The target is an archaeal DUF211 domain-containing protein, or possibly one domain of it, and the binder is a helical miniprotein of 64 residues.

Target sequence: MAKILKIVLDILKPSEKLSSSDLVSMLVDVKGTDIVDLKVDEVDKKVETVSVVIEGSDLDLQKIQDVIAKSGASLHSIDQIKAKGNQENV

Starting binder: MSFRSYLFLRQLAREMSAEEFIALHRAIVNGDTSNLSPEAREILAKYGEELKEYFAARRRRRRQ

The two are predicted to dock like this:
Amino acid sequence: MAKILKIVLDILKPSEKLSSSDLVSMLVDVKGTDIVDLKVDEVDKKVETVSVVIEGSDLDLQKIQDVIAKSGASLHSIDQIKAKGNQENV
Amino acid sequence: MSFRSYLFLRQLAREMSAEEFIALHRAIVNGDTSNLSPEAREILAKYGEELKEYFAARRRRRRQ
């Protein structure tokens, strides 16, 4: 089964009730996730749009989407997915 | 989208709470209506297509 190594997300989040560091912390705790990189693209008084790059050895896209929903943010789009085939060196 | 529709939707968005705005975004983008107040459900029913264009236009401006 292919393994997802990188996902790039466009997310709309509340500015005050969900900090960027809280969102990063929730995402990086998902099993299979190694790195979460969040960049704020636009800020207004009530909401922020953020670009999130998630990297890992076997990312769980469904769990990542579930975490985003529970956080109070809204996923606008999945802008990139990178996957690899099975690794043969064991 | 017309200039009058854009100005109306911008004012409507200014009057919403962040939670309502995000709930409308979820409904339009993901079909998830679980957190819509009765007032927000009426707004979605009345202006759903215009709001979809508004969110798309907002994203496009940000990307440039």

The site lies mostly on the target's strands, including D10, L12 to P14, E42, V47 and S74 to S77, with neighbouring loop residues such as K17, D44 and K46. All structures here are computed, and every effect on binding is judged from those models rather than measured. The starting binder has no reliably predicted placement on the target. Each step swaps binder residues in the best design so far and is compared with it.

## Step 1: A18→W and R26→L

Would you agree that A18→W with R26→L, both in the second helix, makes a better binder? The prediction disagrees: it binds worse. The swaps add hydrophobic surface and remove a positive charge, but neither version settles into a dependable pose, so there are no contacts to explain the drop. The starting design stays.

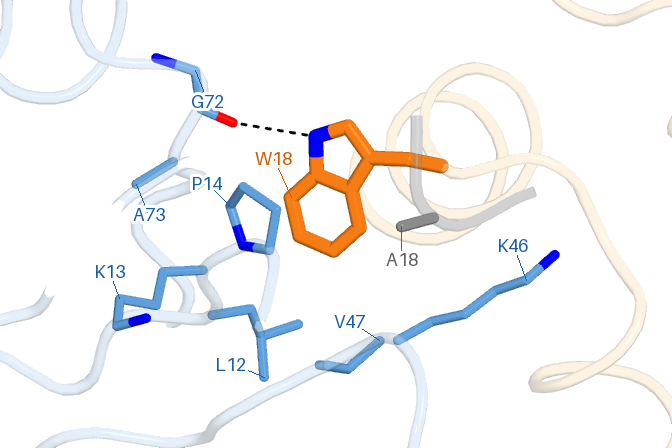
A18→W near target L12, P14 and V47, with the old side chain gray, the new one orange and target residues blue. Each close-up shows one of several predicted models, with close polar atoms joined by dashes; the text counts only contacts that most of the models share.

## Step 2: R59→K

Should you expect R59→K, in the third helix, to leave binding intact or change it? It changes predicted binding for the better. A credible pose now appears, in which K59 forms salt bridges with the target's D10 and D79, hydrogen-bonds to its S77 and rests against its H76. Arginine is positive too, so charge cannot be the whole story; lysine's compact tip may fit this acidic spot better. The swap is kept.

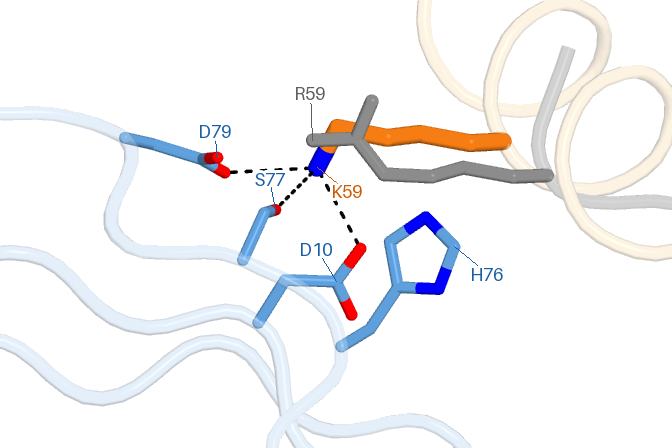
R59→K with target D10, H76, S77 and D79.

## Step 3: R26→M and F55→W

Do R26→M in the second helix and F55→W in the third hurt or help? Together they help, by the model's estimate. R26 hydrogen-bonds to the backbone of target A73, whereas M26 lies against target S74. F55 grazes target H76, and the larger W55 only brushes that residue and target L12.

Elsewhere, binder N30 gains a hydrogen bond to target S74, and binder R62 a salt bridge with target E42. The binder may be seating better overall, though neither swap can take the credit alone. Both carry forward.

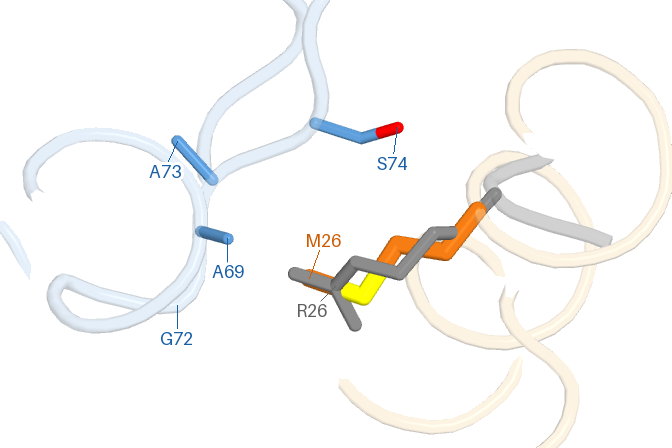
R26→M with target A69, G72, A73 and S74.

## Step 4: R10→H and I22→M

What do R10→H in the first helix and I22→M in the second do to affinity? They lower predicted affinity. Position 10 has no lasting contact either way. I22 nestles among the target's L12, K13, P14, V47 and A73, and M22 keeps these neighbours while also reaching target S74. A flexible methionine may fill this largely nonpolar patch less snugly than a branched isoleucine, but the cost could equally come from position 10. Neither swap is kept.

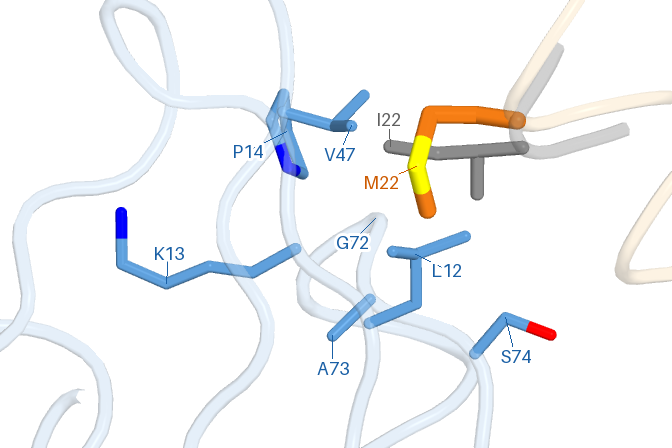
I22→M among target L12, K13, P14, V47, A73 and S74.

## Step 5: M26→R, K59→R and R62→K

Are M26→R in the second helix and K59→R and R62→K in the third likely to be harmful? Yes, predicted binding is far worse, and the pose becomes uncertain. In the best design so far, M26 touches target S74, K59 pairs with target D10 and D79, and R62 bridges target D10 and E42 while lying along D41 and T49. Two of the swaps restore starting residues, and step 2 makes the return of R59 a strong suspect. All are dropped.

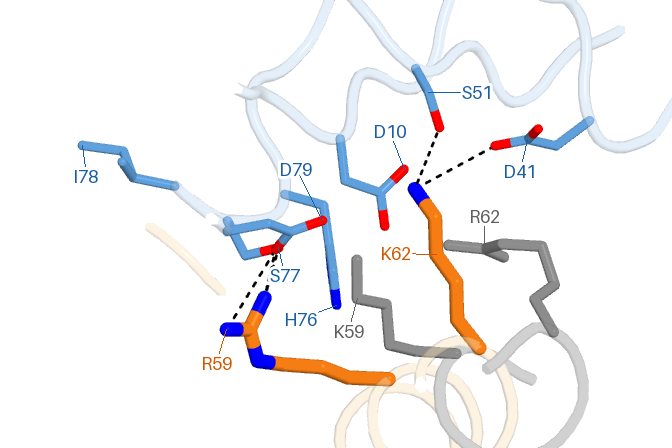
R62→K and K59→R near target D10, D41, S77 and D79.

## Step 6: F21→M, I22→F and R62→Q

What would you expect F21→M and I22→F in the second helix, with R62→Q in the third, to do to binding strength? They probably weaken it greatly, and no trustworthy pose remains. Binder F21 and I22 normally share the target's L12 and V47, and a rigid ring at 22 may crowd that patch. Glutamine also lacks the charge that R62 offers target D10 and E42. These effects cannot be separated, and the variant is set aside.

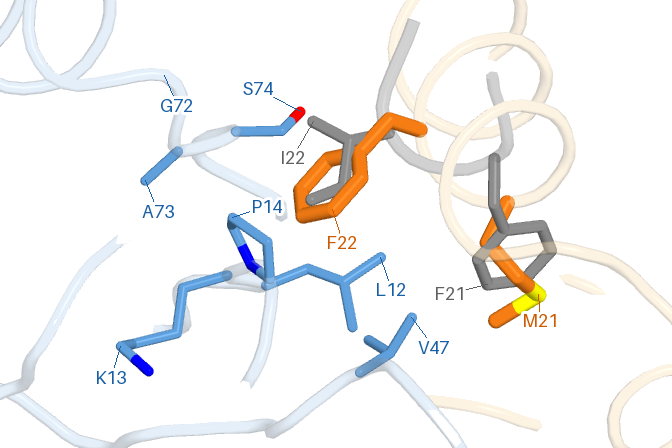
I22→F and F21→M near target L12, K13, P14 and V47.

## Step 7: F21→I

Would you agree that F21→I on its own makes a better binder? The model disagrees: it is about equal. F21 leans on target L12 and V47, while the smaller I21 leans on target K46 and V47. Binder W55 now packs against target L12, and binder N30 loses its hydrogen bond to target S74. Either hydrophobic side chain seems to serve, and F21 stays for now.

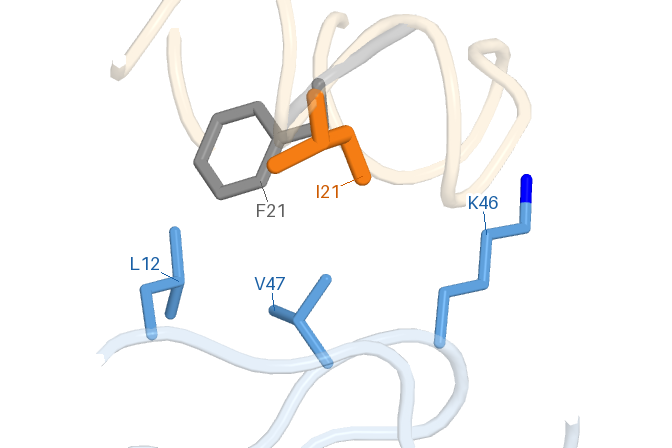
F21→I with target L12, K46 and V47.

## Step 8: M16→Q and S17→L

Will M16→Q and S17→L, in the loop after the first helix, leave binding intact or change it? They change it for the worse in the prediction. Position 16 hydrogen-bonds to target K46 through its backbone with either side chain, and position 17 only skims that lysine. The contacts do not explain the loss. Serine often caps the start of a helix, which leucine cannot do, so the cause may lie within the binder. Both swaps are discarded.

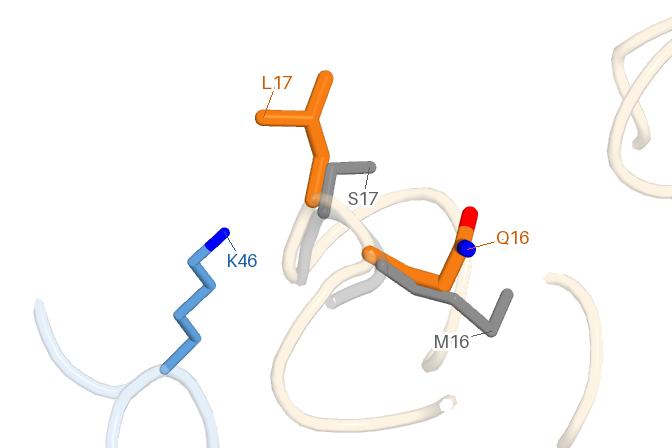
M16→Q and S17→L beside target K46.

## Step 9: L44→V

Does L44→V, in the third helix, hurt or help? It hurts modelled binding badly. Neither side chain holds a contact with the target, yet binder V29 comes away from target H76, and binder N30 loses its hydrogen bonds to target S74 and the backbone of L75. Binder A18 gains packing against target P14, which does not make up for it. Valine is shorter and less comfortable in a helix, so it may disturb the support behind the binding face. L44 stays.

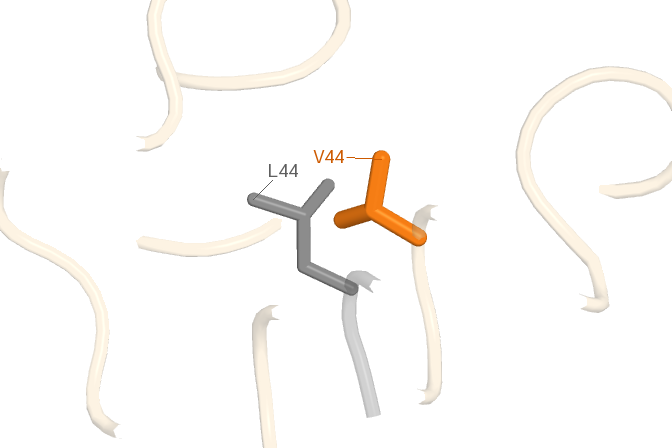
L44→V, with no target residue close enough to draw.

## Step 10: R10→M

What does R10→M, in the first helix, do to affinity? It lowers computed affinity sharply. Neither residue touches the target consistently, and the visible change is that binder F21 parts from target L12. That hardly explains so large a drop. Arginine might support the fold or attract the target's acidic residues from a distance, which would also fit step 4. R10 is retained.

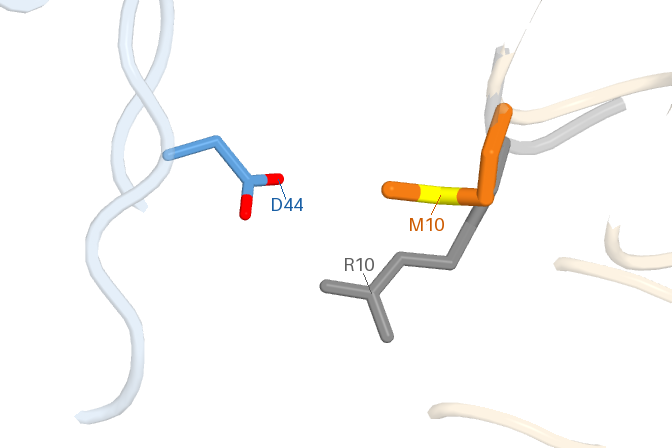
R10→M near target D44.

## Step 11: I22→A and M26→L

Are I22→A and M26→L, both in the second helix, likely to be harmful? Yes, expected binding falls a long way, and the binder can no longer be placed with confidence. Alanine is probably too small to cover the patch around target L12, P14 and V47 that I22 fills. Branched leucine may also sit differently from methionine against target S74, so the blame is unresolved. Neither swap survives.

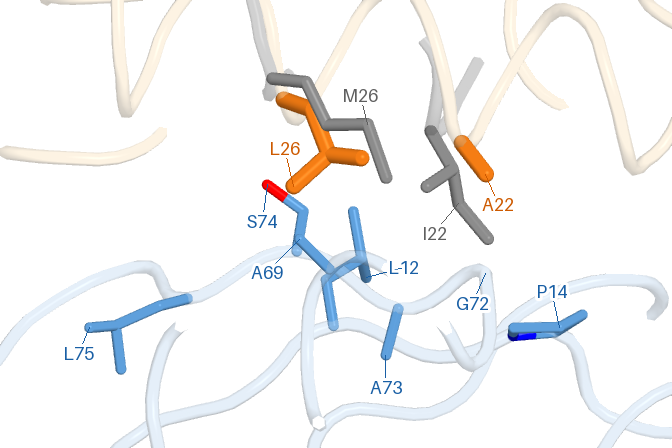
I22→A and M26→L, laid onto the earlier design's pose, near target L12, P14, A73 and S74.

## Step 12: I22→F, K59→I and R61→N

What might I22→F in the second helix, with K59→I and R61→N in the third, do to binding strength? They probably weaken it severely, leaving no clear pose. Isoleucine at 59 cannot make lysine's salt bridges to target D10 and D79, and the ring at 22 may again be too bulky beside target L12 and P14. R61 has no regular target contact to lose, making it the less obvious suspect. The best design so far is unchanged.

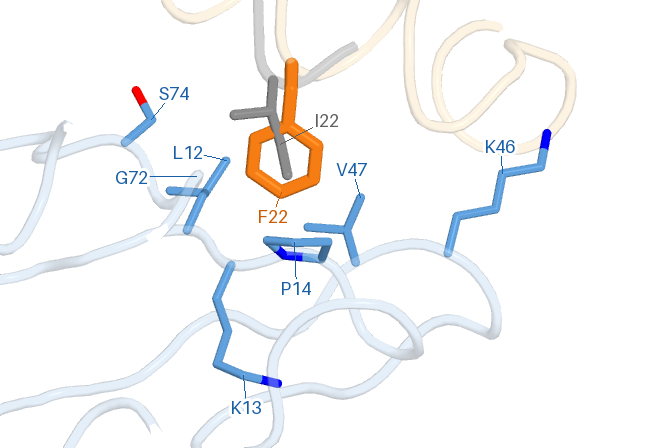
I22→F near target L12, K13, P14 and V47.

## Step 13: F21→I and R58→S

Would you agree that F21→I in the second helix, paired with R58→S in the third, makes a better binder? The prediction agrees: it binds better. As before, I21 trades target L12 for K46 and keeps V47. R58 forms salt bridges with target E42 and D44, whereas S58 simply hydrogen-bonds to E42. Binder E19 also comes to rest against target K17.

Since F21→I alone was neutral, the gain points to R58→S or to the combination. Why giving up salt bridges should pay is unclear, though a small side chain may let the binder settle more comfortably. Both swaps are kept.

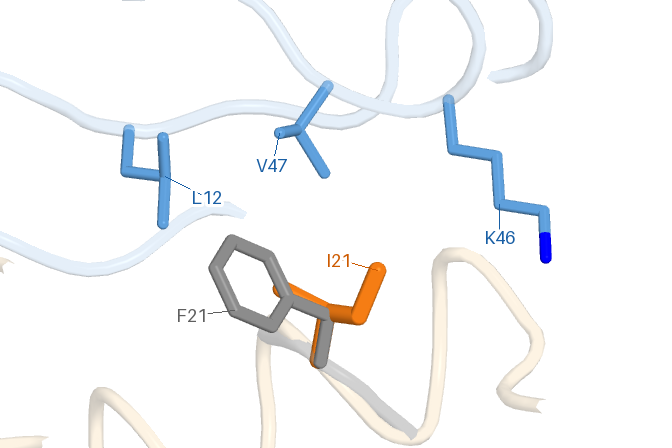
F21→I with target L12, K46 and V47.

## Step 14: E15→Q, L24→I and L44→V

Should E15→Q, L24→I and L44→V, one in each helix, leave binding intact or change it? They change predicted binding much for the worse. Position 15 only grazes target K46 in either form, and positions 24 and 44 make no steady contact. Binder R62 gains a salt bridge with target D41, but binder V29 and N30 lose their hold on target S74, L75 and H76. The same losses followed L44→V alone, making it the likely cause. Nothing carries forward.

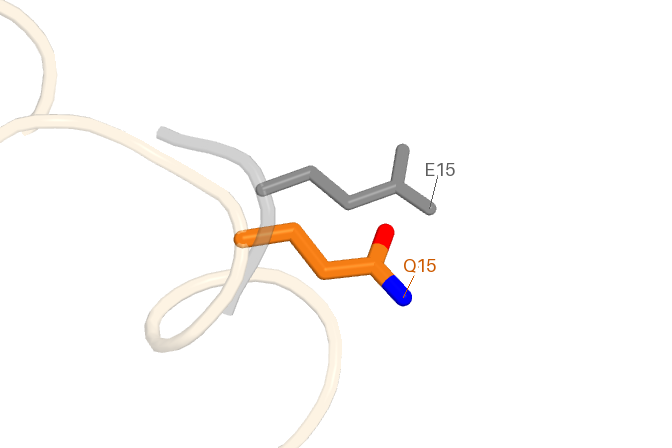
E15→Q, with no target residue near enough to show.

## Step 15: E15→D and K59→D

Do E15→D in the first helix and K59→D in the third hurt or help? They hurt predicted binding heavily. Position 15 keeps its faint touch on target K46. D59 contacts target H76, but it loses lysine's bonds to target D10, S77 and D79 and puts a negative charge beside D10. Binder M26 also loses a backbone hydrogen bond to target S74, and binder S58 and R62 both let go of target E42. The charge reversal is the natural suspect, and both swaps are dropped.

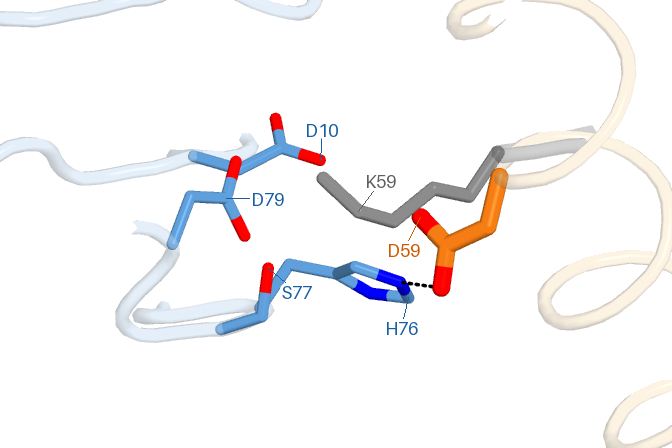
K59→D with target D10, H76, S77 and D79.

## Step 16: E19→R, I22→R and S58→N

What do E19→R and I22→R in the second helix, with S58→N in the third, do to affinity? They lower predicted affinity steeply, and the model finds no convincing pose. E19 forms a salt bridge with target K17, which arginine would be expected to repel. R22 brings charge to the nonpolar patch around target L12 and V47, and N58 replaces the serine that bonds to target E42. Any of these could contribute, and none is kept.

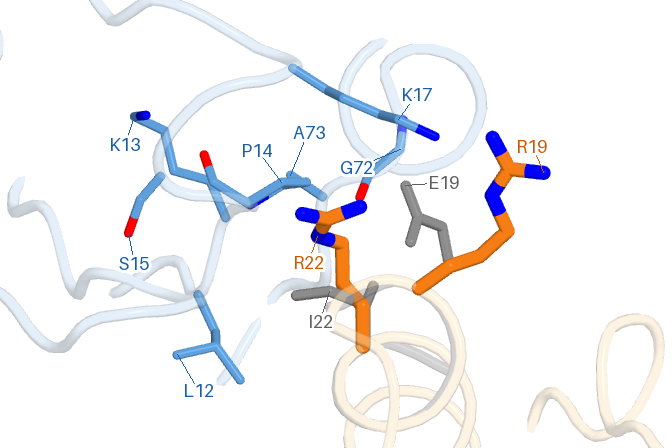
I22→R and E19→R, laid onto the earlier design's pose, near target L12, K13, P14 and K17.

## Step 17: F3→E, S5→E and A13→L

Are F3→E, S5→E and A13→L, all in the first helix, likely to be harmful? No, the prediction is that they are beneficial. Positions 3 and 5 have no steady target contact before or after, and L13 gives up alanine's light touch on target K46. Binder R14 gains a salt bridge with target D44 and binder A18 packs against target P14. Meanwhile, binder M26 loses its backbone hydrogen bond to target S74, and K59 its packing on target H76.

The benefit looks indirect. Glutamates near a helix's start tend to stabilize it, and leucine may improve internal packing, but no swap is tested alone. All three carry forward.

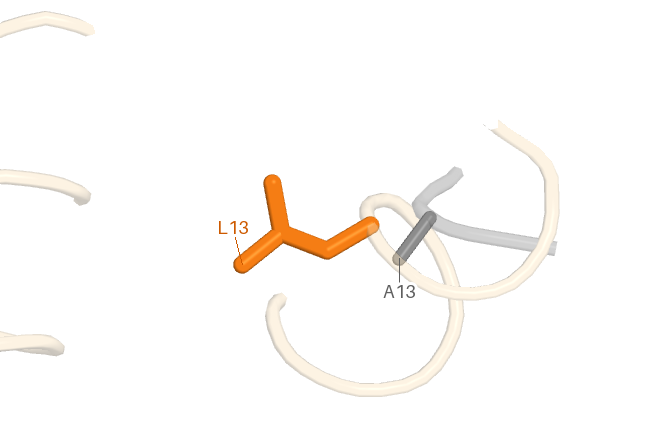
A13→L, with no target residue close enough to draw.

## Step 18: I43→V

What would you expect I43→V, in the third helix, to do to binding strength? Probably nothing, according to the model. Neither residue engages the target, and although binder A18 slips off target P14, the result is about the same. Trimming this side chain seems much easier to tolerate than the swap at neighbouring L44. With no gain, I43 stays.

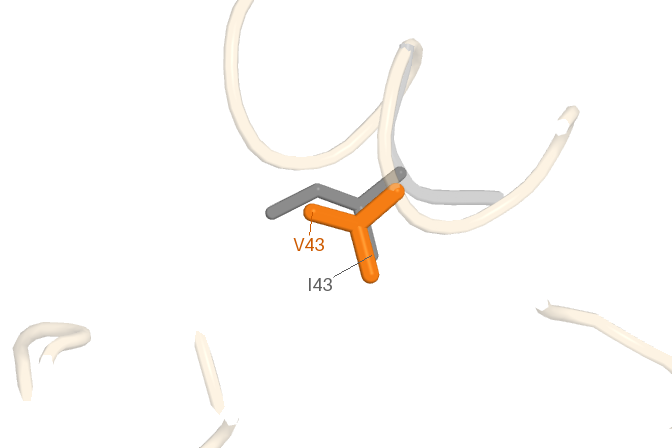
I43→V, with no target residue near enough to show.

## Step 19: E49→P and E53→Q

Would you agree that E49→P with E53→Q, both in the third helix, makes a better binder? The prediction disagrees: it is about equal. Neither position makes a lasting target contact before or after. Proline can disrupt a helix, but here it appears to be tolerated, as does the loss of negative charge. The swaps are not kept.

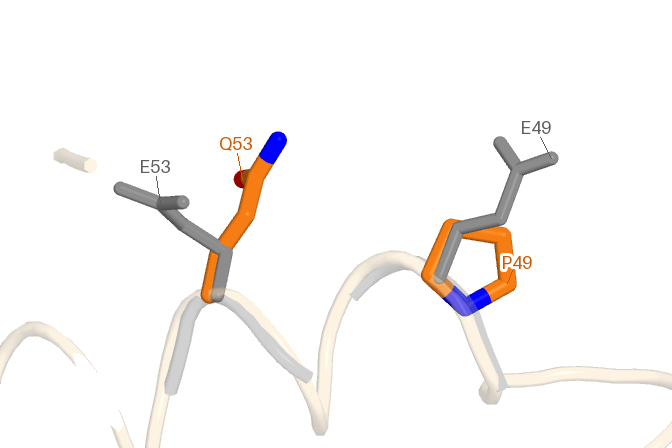
E49→P and E53→Q, with no target residue close enough to draw.

## What this target wants

The best design overall comes from step 17 and carries F3→E, S5→E, A13→L, F21→I, R26→M, F55→W, R58→S and R59→K. It has a confidently modelled interface and is predicted to bind far better than the start.

Final binder: MSEREYLFLRQLLREMSAEEIIALHMAIVNGDTSNLSPEAREILAKYGEELKEYWAASKRRRRQ

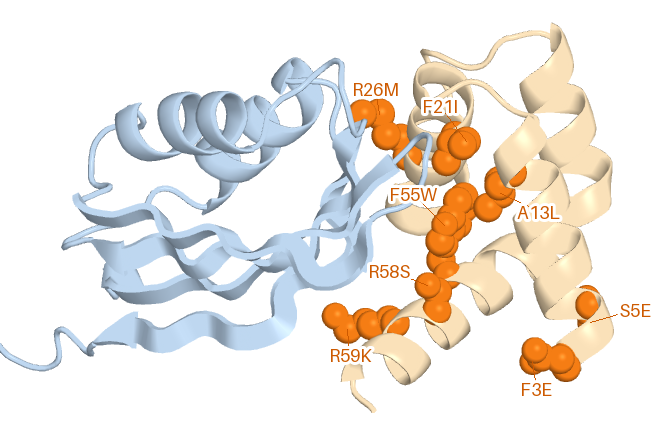
The whole final complex, with the target pale blue, the binder pale orange and side chains that differ from the start as orange spheres.

The predictions favor a second helix that covers the target's nonpolar patch. Binder I22 sits at its centre, against target L12, K13, P14, V47 and A73, flanked by small A18 and a hydrophobic residue at 21. Further along, binder H25, M26, V29 and N30 hold the target's S74 to H76 through packing and hydrogen bonds.

They also favor matched charges around that patch. Binder K59 pairs with target D10 and D79, and lysine there does better than arginine. Binder R62 pairs with target D10 and E42, R63 with target D79, R14 with target D44 and E19 with target K17, while the backbones of binder R14 and M16 hydrogen-bond to target K46. More salt bridges are not always better, since the preferred design has serine at 58.

The models argue against an acidic or nonpolar residue at 59, and against smaller, aromatic, more flexible or charged replacements for I22, although all of these came with other swaps. They also favor keeping binder R10 and L44: neither holds the target directly, yet a single swap at either greatly weakens predicted binding.